# Side-chain swaps in a minibinder against a phage integrase family recombinase

The target is a site-specific recombinase of the phage integrase family, from Eubacteriales.

Target sequence: MFGIIKKCLARPALSGLNSPTCFKMKRKKGYTMANKKTAALTVEQYEEFIAAMKNGSSFFRPNEQIVTALILEANLGLRIKDILNLSLDSFIKDGERYRLDIIEIKTKKKREFTVLNEVYDYIHDYCMRHEISRNEKIFKTKERNIQTYLQKVADYLGYENIGTHSFRKFFATQIYIKSGYNLILVQRLLQHSNPKVTQRYIGINSKQLEEALQGHLYLK

Starting minibinder: QEELEELREEEEELKEEFEELIAELQELKDAGGDEDEMMEEIAEIFDVWDELEEVQAEIEEAAEQ

This is the structural model for those sequences.
Amino acid sequence: MFGIIKKCLARPALSGLNSPTCFKMKRKKGYTMANKKTAALTVEQYEEFIAAMKNGSSFFRPNEQIVTALILEANLGLRIKDILNLSLDSFIKDGERYRLDIIEIKTKKKREFTVLNEVYDYIHDYCMRHEISRNEKIFKTKERNIQTYLQKVADYLGYENIGTHSFRKFFATQIYIKSGYNLILVQRLLQHSNPKVTQRYIGINSKQLEEALQGHLYLK
Amino acid sequence: QEELEELREEEEELKEEFEELIAELQELKDAGGDEDEMMEEIAEIFDVWDELEEVQAEIEEAAEQ
Repeated sequence: MFGIIKKCLARPALSGLNSPTCFKMKRKKGYTMANKKTAALTVEQYEEFIAAMKNGSSFFRPNEQIVTALILEANLGLRIKDILNLSLDSFIKDGERYRLDIIEIKTKKKREFTVLNEVYDYIHDYCMRHEISRNEKIFKTKERNIQTYLQKVADYLGYENIGTHSFRKFFATQIYIKSGYNLILVQRLLQHSNPKVTQRYIGINSKQLEEALQGHLYLK
Repeated sequence: QEELEELREEEEELKEEFEELIAELQELKDAGGDEDEMMEEIAEIFDVWDELEEVQAEIEEAAEQ
């Protein structure tokens, strides 16, 4: 069982669990606790999950739909529920690139996201191969099904605390690392359409945001 | 309302926690913390940020009452 060994090797976060910052989370209302406890993926772990879900095992069948949804989450930084609500018509050509205008299901906020042409071509190809119309929802599965499937894959690979949110955290952590540890950039990407949160870190412009997004491409 | 006051208190606590985590990440970076340590810290910051947005959405809903 390779999965058990990989649990031990893939959990550098265990040392961080003892830091004061790791344990200062406060709870007032019973919301999505599993998402808050999920680990972020390293590039190696992300690639392992993608490969396992594409190939399948004796414990789970290959699932291209779930893989594609999670790849989009990891490349766009959207919540999985918003990924599952997308259609090709959600992607709007804006000059030489695409824009994604959505109303987030959970927060009701309008968000505008720059989308790399490579990411659009990837999902467009998926839709063509599966004969999905432009106004039709790309994905027919639900978040609970993805969570259940991911749990089987995580158990097989020997990873703990993996959920759909781990793929969104992959987006944030990889942008942080590749930007030279620029927390302000990550905050701007997460806060882009939120007028109620004061921008604390002035000095990141739209061009810097675009450059960070263009450097983040993990479609394999 | 009492619910709205509780939500605003939670919002302020999360904002304070967010600022504390930002300061701790900066200290970790200045001390030469490795990539895995910084990934853990940014993931925690992301969790607090996500919760803050949820609380803010609840405040808006409660205030419309």

All structures and binding effects described here are computed predictions, not measurements.

## 1. Position 51

What is the expected binding outcome of swapping the binder's glutamate 51 to arginine?

Prediction: Probably unchanged binding. Neither side chain keeps hold of the target, so the charge reversal has no steady partner to act on. The starting design remains the parent sequence, the best so far and the basis for the next mutant.

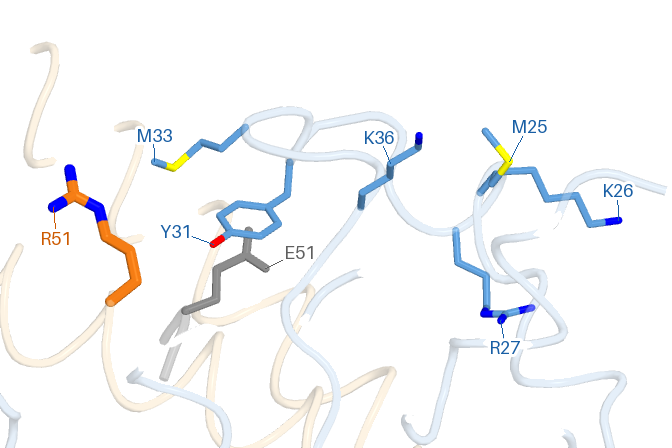
Glutamate 51 to arginine near the target's Arg27, Tyr31 and Lys36, with the old side chain gray, the new one orange and target residues blue. The close-ups each come from a single predicted structure, whose polar contacts are dashed; the discussion ignores those that don't recur across predictions.

## 2. Positions 13 and 22

Does swapping glutamate 13 to asparagine and isoleucine 22 to methionine sacrifice binding strength?

Prediction: No, strength is preserved. Position 13 stays out of the interface. Met22 rests against the target's Leu183 as Ile22 does, suggesting that either hydrophobic shape will do. We keep the parent sequence.

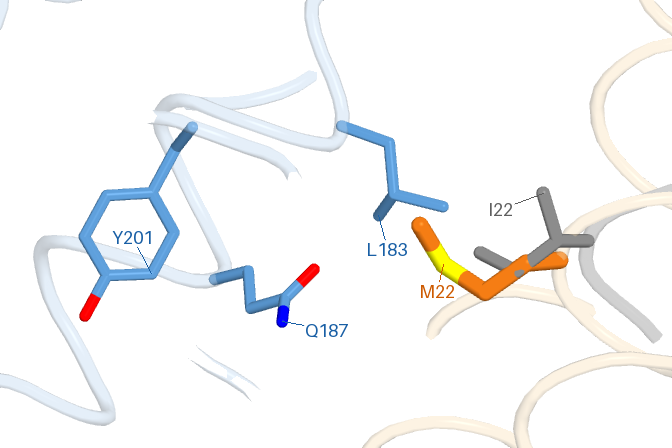
Isoleucine 22 to methionine, with the target's Leu183, Gln187 and Tyr201.

## 3. Position 58

Does glutamate 58 to phenylalanine cost us anything in binding?

Prediction: No cost; binding holds. Glu58 only grazes the target's Tyr31, and the new aromatic ring finds no lasting partner. The swap is dropped.

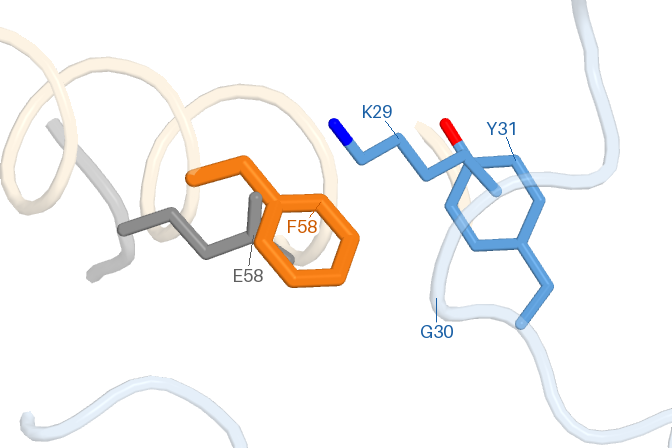
Glutamate 58 to phenylalanine, with the target's Lys29, Gly30 and Tyr31.

## 4. Positions 40 and 46

Are glutamate 40 to glutamine and phenylalanine 46 to tyrosine a help or a hindrance for binding?

Prediction: Neither, really. Position 40 has no steady contact either way. Phe46 lies against the target's Arg168, Lys169, Ala172 and Leu190. Tyrosine adds a hydrogen bond to Arg168 but loses Lys169, possibly an even trade. The parent sequence stays.

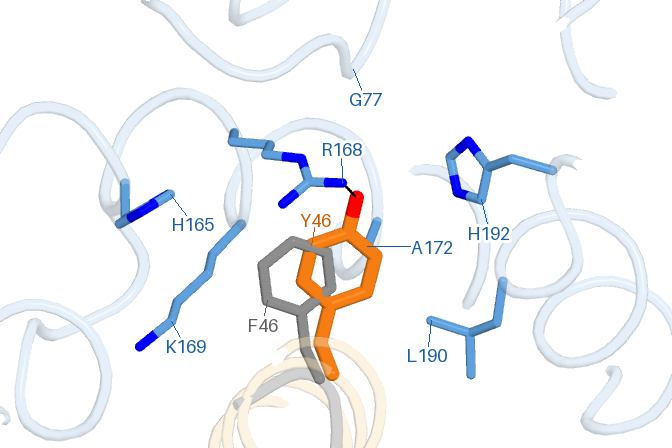
Phenylalanine 46 to tyrosine, with the target's Arg168, Lys169, Ala172 and Leu190.

## 5. Position 10

What does glutamate 10 to arginine do to the strength of the complex?

Prediction: Nothing notable. This first-helix position engages the target with neither charge, and we leave the swap behind.

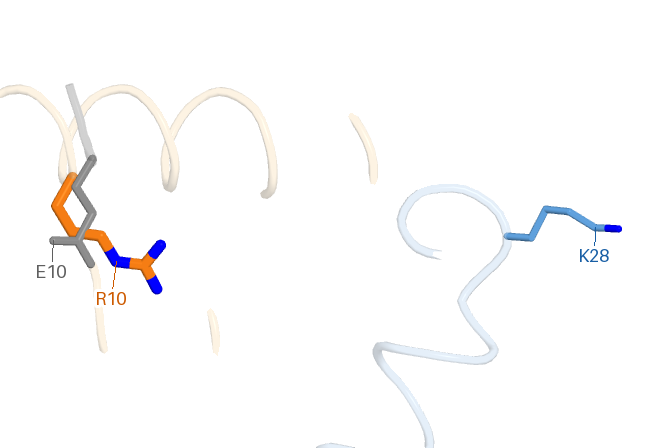
Glutamate 10 to arginine, with the target's Lys28.

## 6. Positions 38 and 53

Should we expect methionine 38 to asparagine and glutamate 53 to serine to leave binding intact, or change it?

Prediction: Leave it intact. Asn38 gives up methionine's contact with the target's Tyr176, but stays against Tyr181 and hydrogen-bonds to it. Ser53 trades salt bridges with the target's Arg79, Lys109 and Arg111 for a hydrogen bond to His192. It also removes a negative charge near the target's Glu104, which may offset the loss. Neither swap is kept.

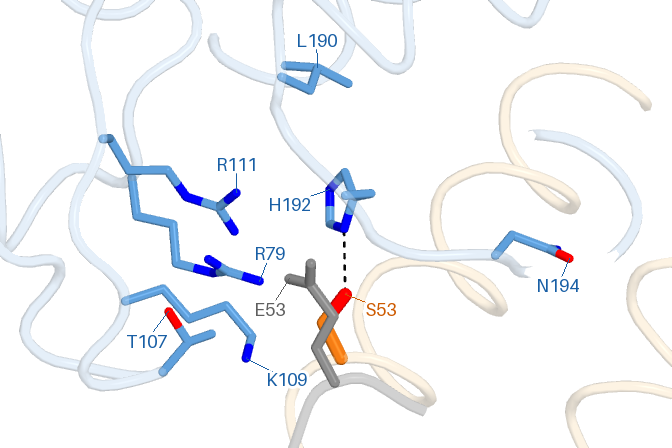
Glutamate 53 to serine, with the target's Arg79, Lys109, Arg111 and His192.

## 7. Position 35

What is the expected binding outcome of glutamate 35 to aspartate?

Prediction: Probably improved binding. Asp35 retains the contact with the target's Ile177 and adds a hydrogen bond to Tyr181. One carbon shorter, it plausibly holds its carboxylate at a better distance from the tyrosine. The binder also resettles: its Trp49 reaches the target's Gln187, while its Ile22 and Leu25 leave the target's Leu183. This mutant becomes the parent sequence.

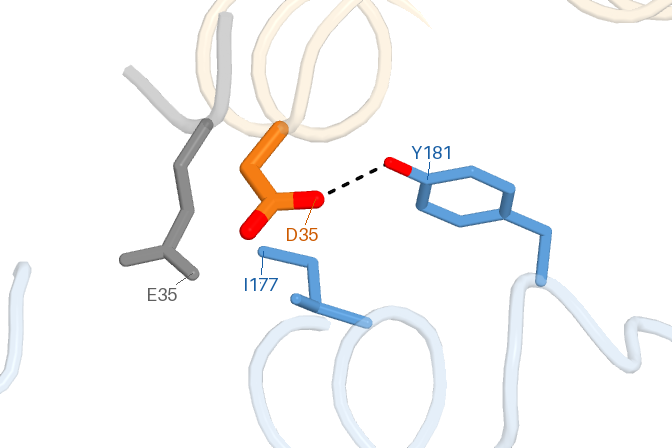
Glutamate 35 to aspartate, with the target's Ile177 and Tyr181.

## 8. Positions 29 and 49

Does swapping lysine 29 to leucine and tryptophan 49 to histidine sacrifice binding strength?

Prediction: Yes, a great deal, and the binder can no longer be placed reliably on the target. In the parent sequence, Lys29 leans on the target's Tyr181, and Trp49 covers the target's Gln187, Leu190 and Gln191. Histidine offers much less nonpolar surface than tryptophan, and leucine lacks lysine's reach and charge. Either swap, or both, could be responsible, and we discard them.

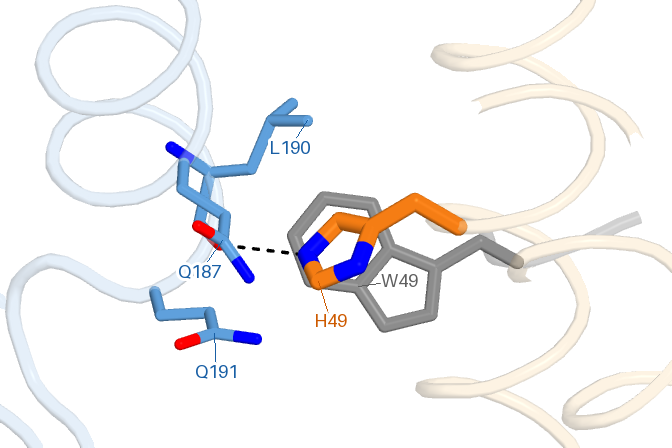
Tryptophan 49 to histidine, with the target's Gln187, Leu190 and Gln191.

## 9. Position 42

Does isoleucine 42 to methionine cost us anything in binding?

Prediction: No, it gains binding. Met42 keeps isoleucine's contacts with the target's Thr173 and Tyr176 and extends to Leu183. A longer, flexible chain seems to fill this largely hydrophobic patch better. As the binder adjusts, its Trp49 also meets Leu183. Met42 joins the parent sequence.

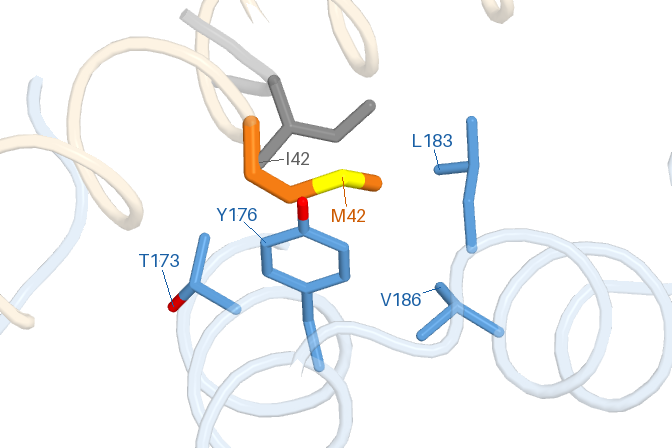
Isoleucine 42 to methionine, with the target's Thr173, Tyr176, Leu183 and Val186.

## 10. Positions 24 and 44

What is the verdict on glutamate 24 to leucine with glutamate 44 to leucine: a help, a hindrance, or neither?

Prediction: Neither. These positions make no lasting contact before or after, so the leucines have no target surface to bury. The parent sequence is unchanged.

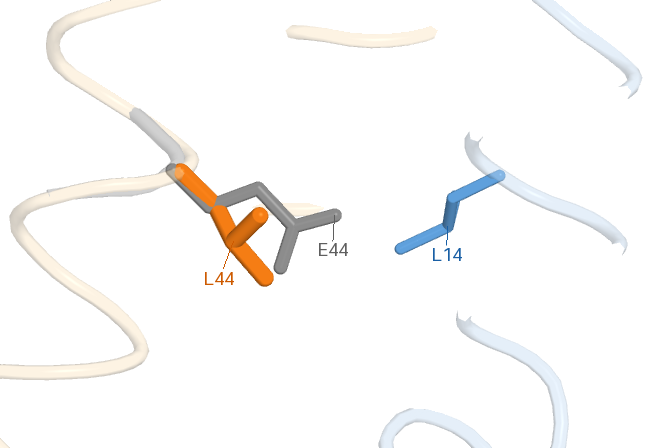
Glutamate 44 to leucine, with the target's Leu14 and the old binder overlaid on the new pose.

## 11. Positions 40 and 53

What do glutamate 40 to arginine and glutamate 53 to serine do to the strength of the complex?

Prediction: Nothing notable. Glu40 merely brushes the target's Lys7 and Cys8, and Arg40 has no steady partner. Ser53 again forfeits the salt bridges, this time only skimming the target's Arg79, Thr107 and His192. Relief from repulsion with the target's Glu104 may compensate, or the bridges may be worth little. We keep neither swap.

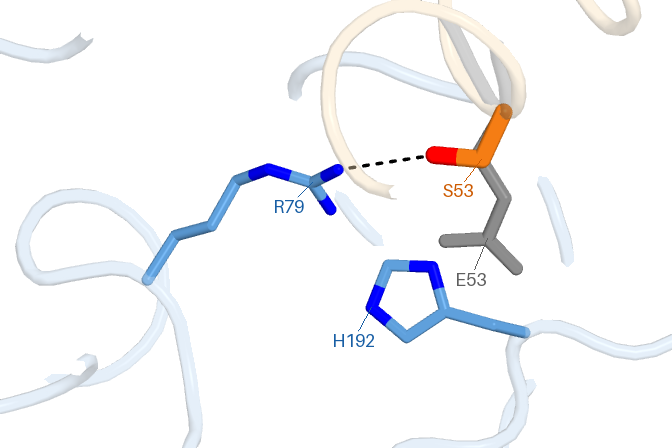
Glutamate 53 to serine, with the target's Arg79 and His192 and the old binder overlaid on the new pose.

## 12. Position 35

Should we expect aspartate 35 to glycine to leave binding intact, or change it?

Prediction: Change it, for the worse. Without a side chain, position 35 loses its hydrogen bond to the target's Tyr181 and nearly all contact with Ile177. Glycine may also loosen the helix. Since aspartate does better than both glutamate and glycine, a well-placed hydrogen bond looks like the useful feature. Asp35 stays.

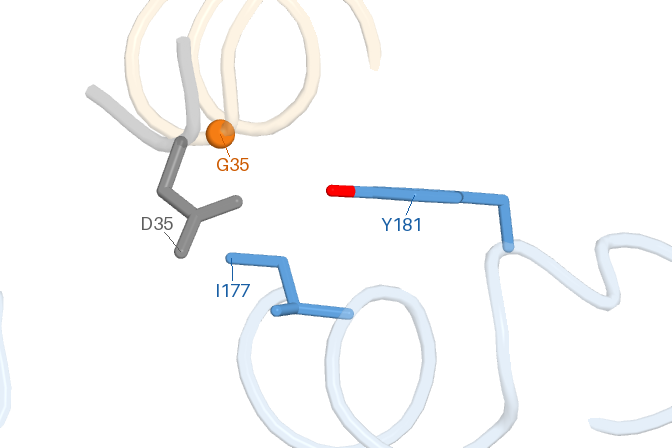
Aspartate 35 to glycine, with the target's Ile177 and Tyr181.

## 13. Positions 18 and 43

What is the expected binding outcome of phenylalanine 18 to glutamate with alanine 43 to serine?

Prediction: Probably improved binding. Phe18 has no steady contact in the parent sequence, whereas Glu18 hydrogen-bonds to the target's Asn194. Ala43 only grazes the target, whereas the hydroxyl of Ser43 hydrogen-bonds to the target's Lys169. The binder's Ile22 and Leu25 also return to the target's Leu183. Both new side chains find polar partners, so we cannot divide the credit. Both are carried forward.

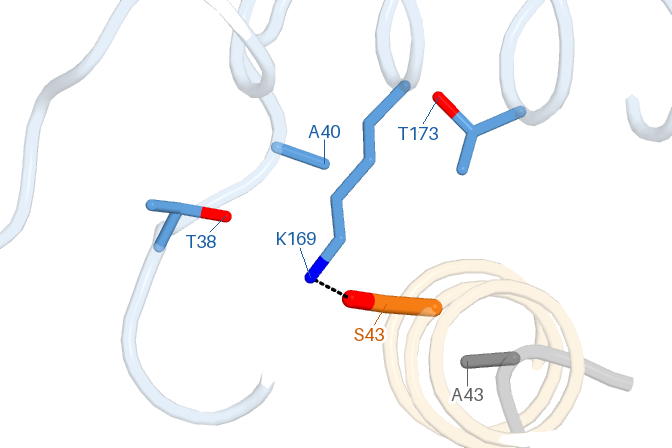
Alanine 43 to serine, with the target's Ala40, Lys169 and Thr173.

## 14. Positions 26 and 45

Does swapping glutamine 26 to glutamate and isoleucine 45 to leucine sacrifice binding strength?

Prediction: No, strength improves. Position 26 stays clear of the target, and Leu45 touches the target's Leu183 just as Ile45 does, so the contacts don't explain the gain. Leucine's greater preference for helices is one possibility. Both swaps enter the parent sequence.

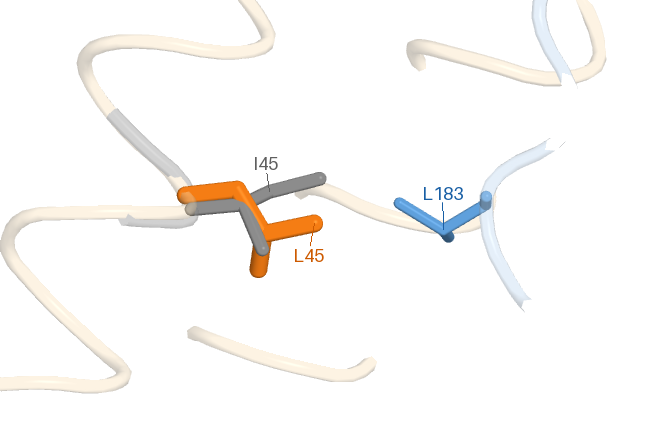
Isoleucine 45 to leucine, with the target's Leu183.

## 15. Positions 10 and 46

Do glutamate 10 to arginine and phenylalanine 46 to valine cost us anything in binding?

Prediction: No, they gain binding. Position 10 again has no steady partner. Val46 keeps the target's Lys169 and Leu190 but releases His165, Arg168 and Ala172. Meanwhile the binder's Met42 reaches the target's Val186, and its Lys29 hydrogen-bonds to the backbone of the target's Tyr181.

A smaller hydrophobic side chain may let the helix seat better. Arg10 alone made little predicted difference earlier, which points toward valine, though that was in a different parent sequence. We keep both.

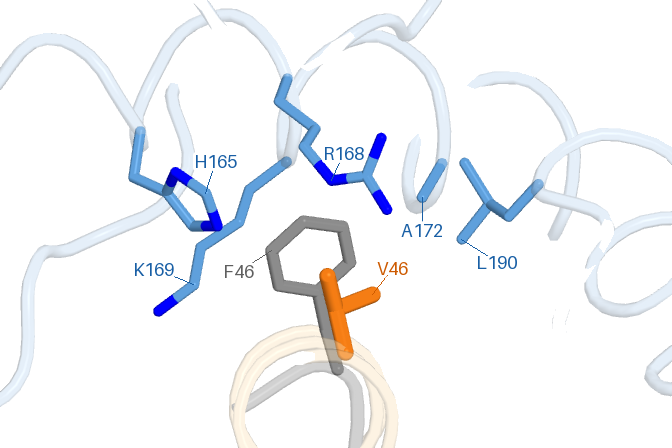
Phenylalanine 46 to valine, with the target's His165, Arg168, Lys169, Ala172 and Leu190.

## 16. Position 41

Is glutamate 41 to valine a help, a hindrance, or neither for binding?

Prediction: Neither, really. Neither side chain holds on to the target, and small rearrangements elsewhere seem to balance out. The parent sequence stands.

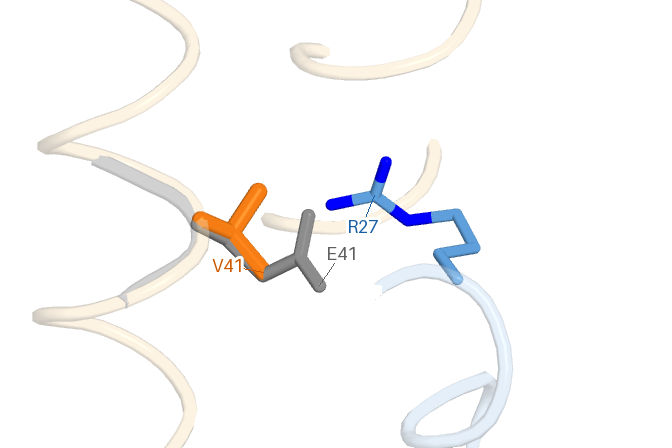
Glutamate 41 to valine, with the target's Arg27 and the old binder overlaid on the new pose.

## 17. Positions 44 and 46

What do glutamate 44 to glutamine and valine 46 to aspartate do to the strength of the complex?

Prediction: They weaken it. Glu44 forms a salt bridge with the target's Lys37 in this parent sequence, and neutral Gln44 loses it. Asp46 hydrogen-bonds to the target's His165 but abandons Lys169 and Leu190, while the binder's Met42 slips off the target's Val186. A charge may be a poor fit where phenylalanine, tyrosine and valine all cover Leu190, but the lost salt bridge could matter too. Both swaps are dropped.

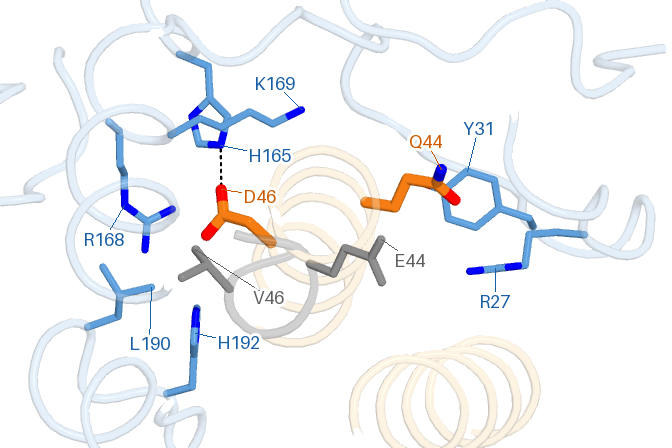
Valine 46 to aspartate and glutamate 44 to glutamine, with the target's Arg27, His165, Lys169 and Leu190.

## What this target wants from a binder

The best design overall is mutant 15, predicted to bind far better than the start. It carries the new residues Arg10, Glu18, Glu26, Asp35, Met42, Ser43, Leu45 and Val46, and its modelled interface is confident.

Final minibinder: QEELEELREREEELKEEEEELIAELEELKDAGGDDDEMMEEMSELVDVWDELEEVQAEIEEAAEQ

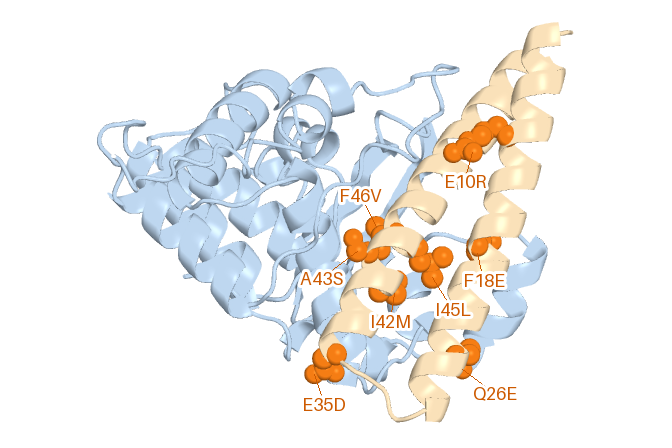
The final complex, with the target pale blue, the binder pale orange and side chains that differ from the start as orange spheres.

The predictions favor a hydrophobic center, supplied mostly by the binder's second helix. Flexible Met42 spans the target's Thr173, Tyr176, Leu183 and Val186, while compact Val46 and broad Trp49 cover the target's Leu190. The binder's Ile22, Leu25, Met38 and Met39 extend this nonpolar face.

Around it, they favor well-placed polar groups. The binder's short Asp35 and long Lys29 both hydrogen-bond to the target's Tyr181, and its Ser43 and Asp47 engage the target's Lys169. Acidic binder residues at 44, 50 and 54 meet the target's Lys37, Arg79 and Arg168, although these pairings are not tested singly. Despite its salt bridges, the binder's Glu53 appears replaceable by serine.

The predictions argue against glycine at 35, against aspartate at 46 together with glutamine at 44, and most strongly against leucine at 29 together with histidine at 49. Adding hydrophobic side chains where the binder has no steady contact, as at 24, 41 and 58, brings no expected gain.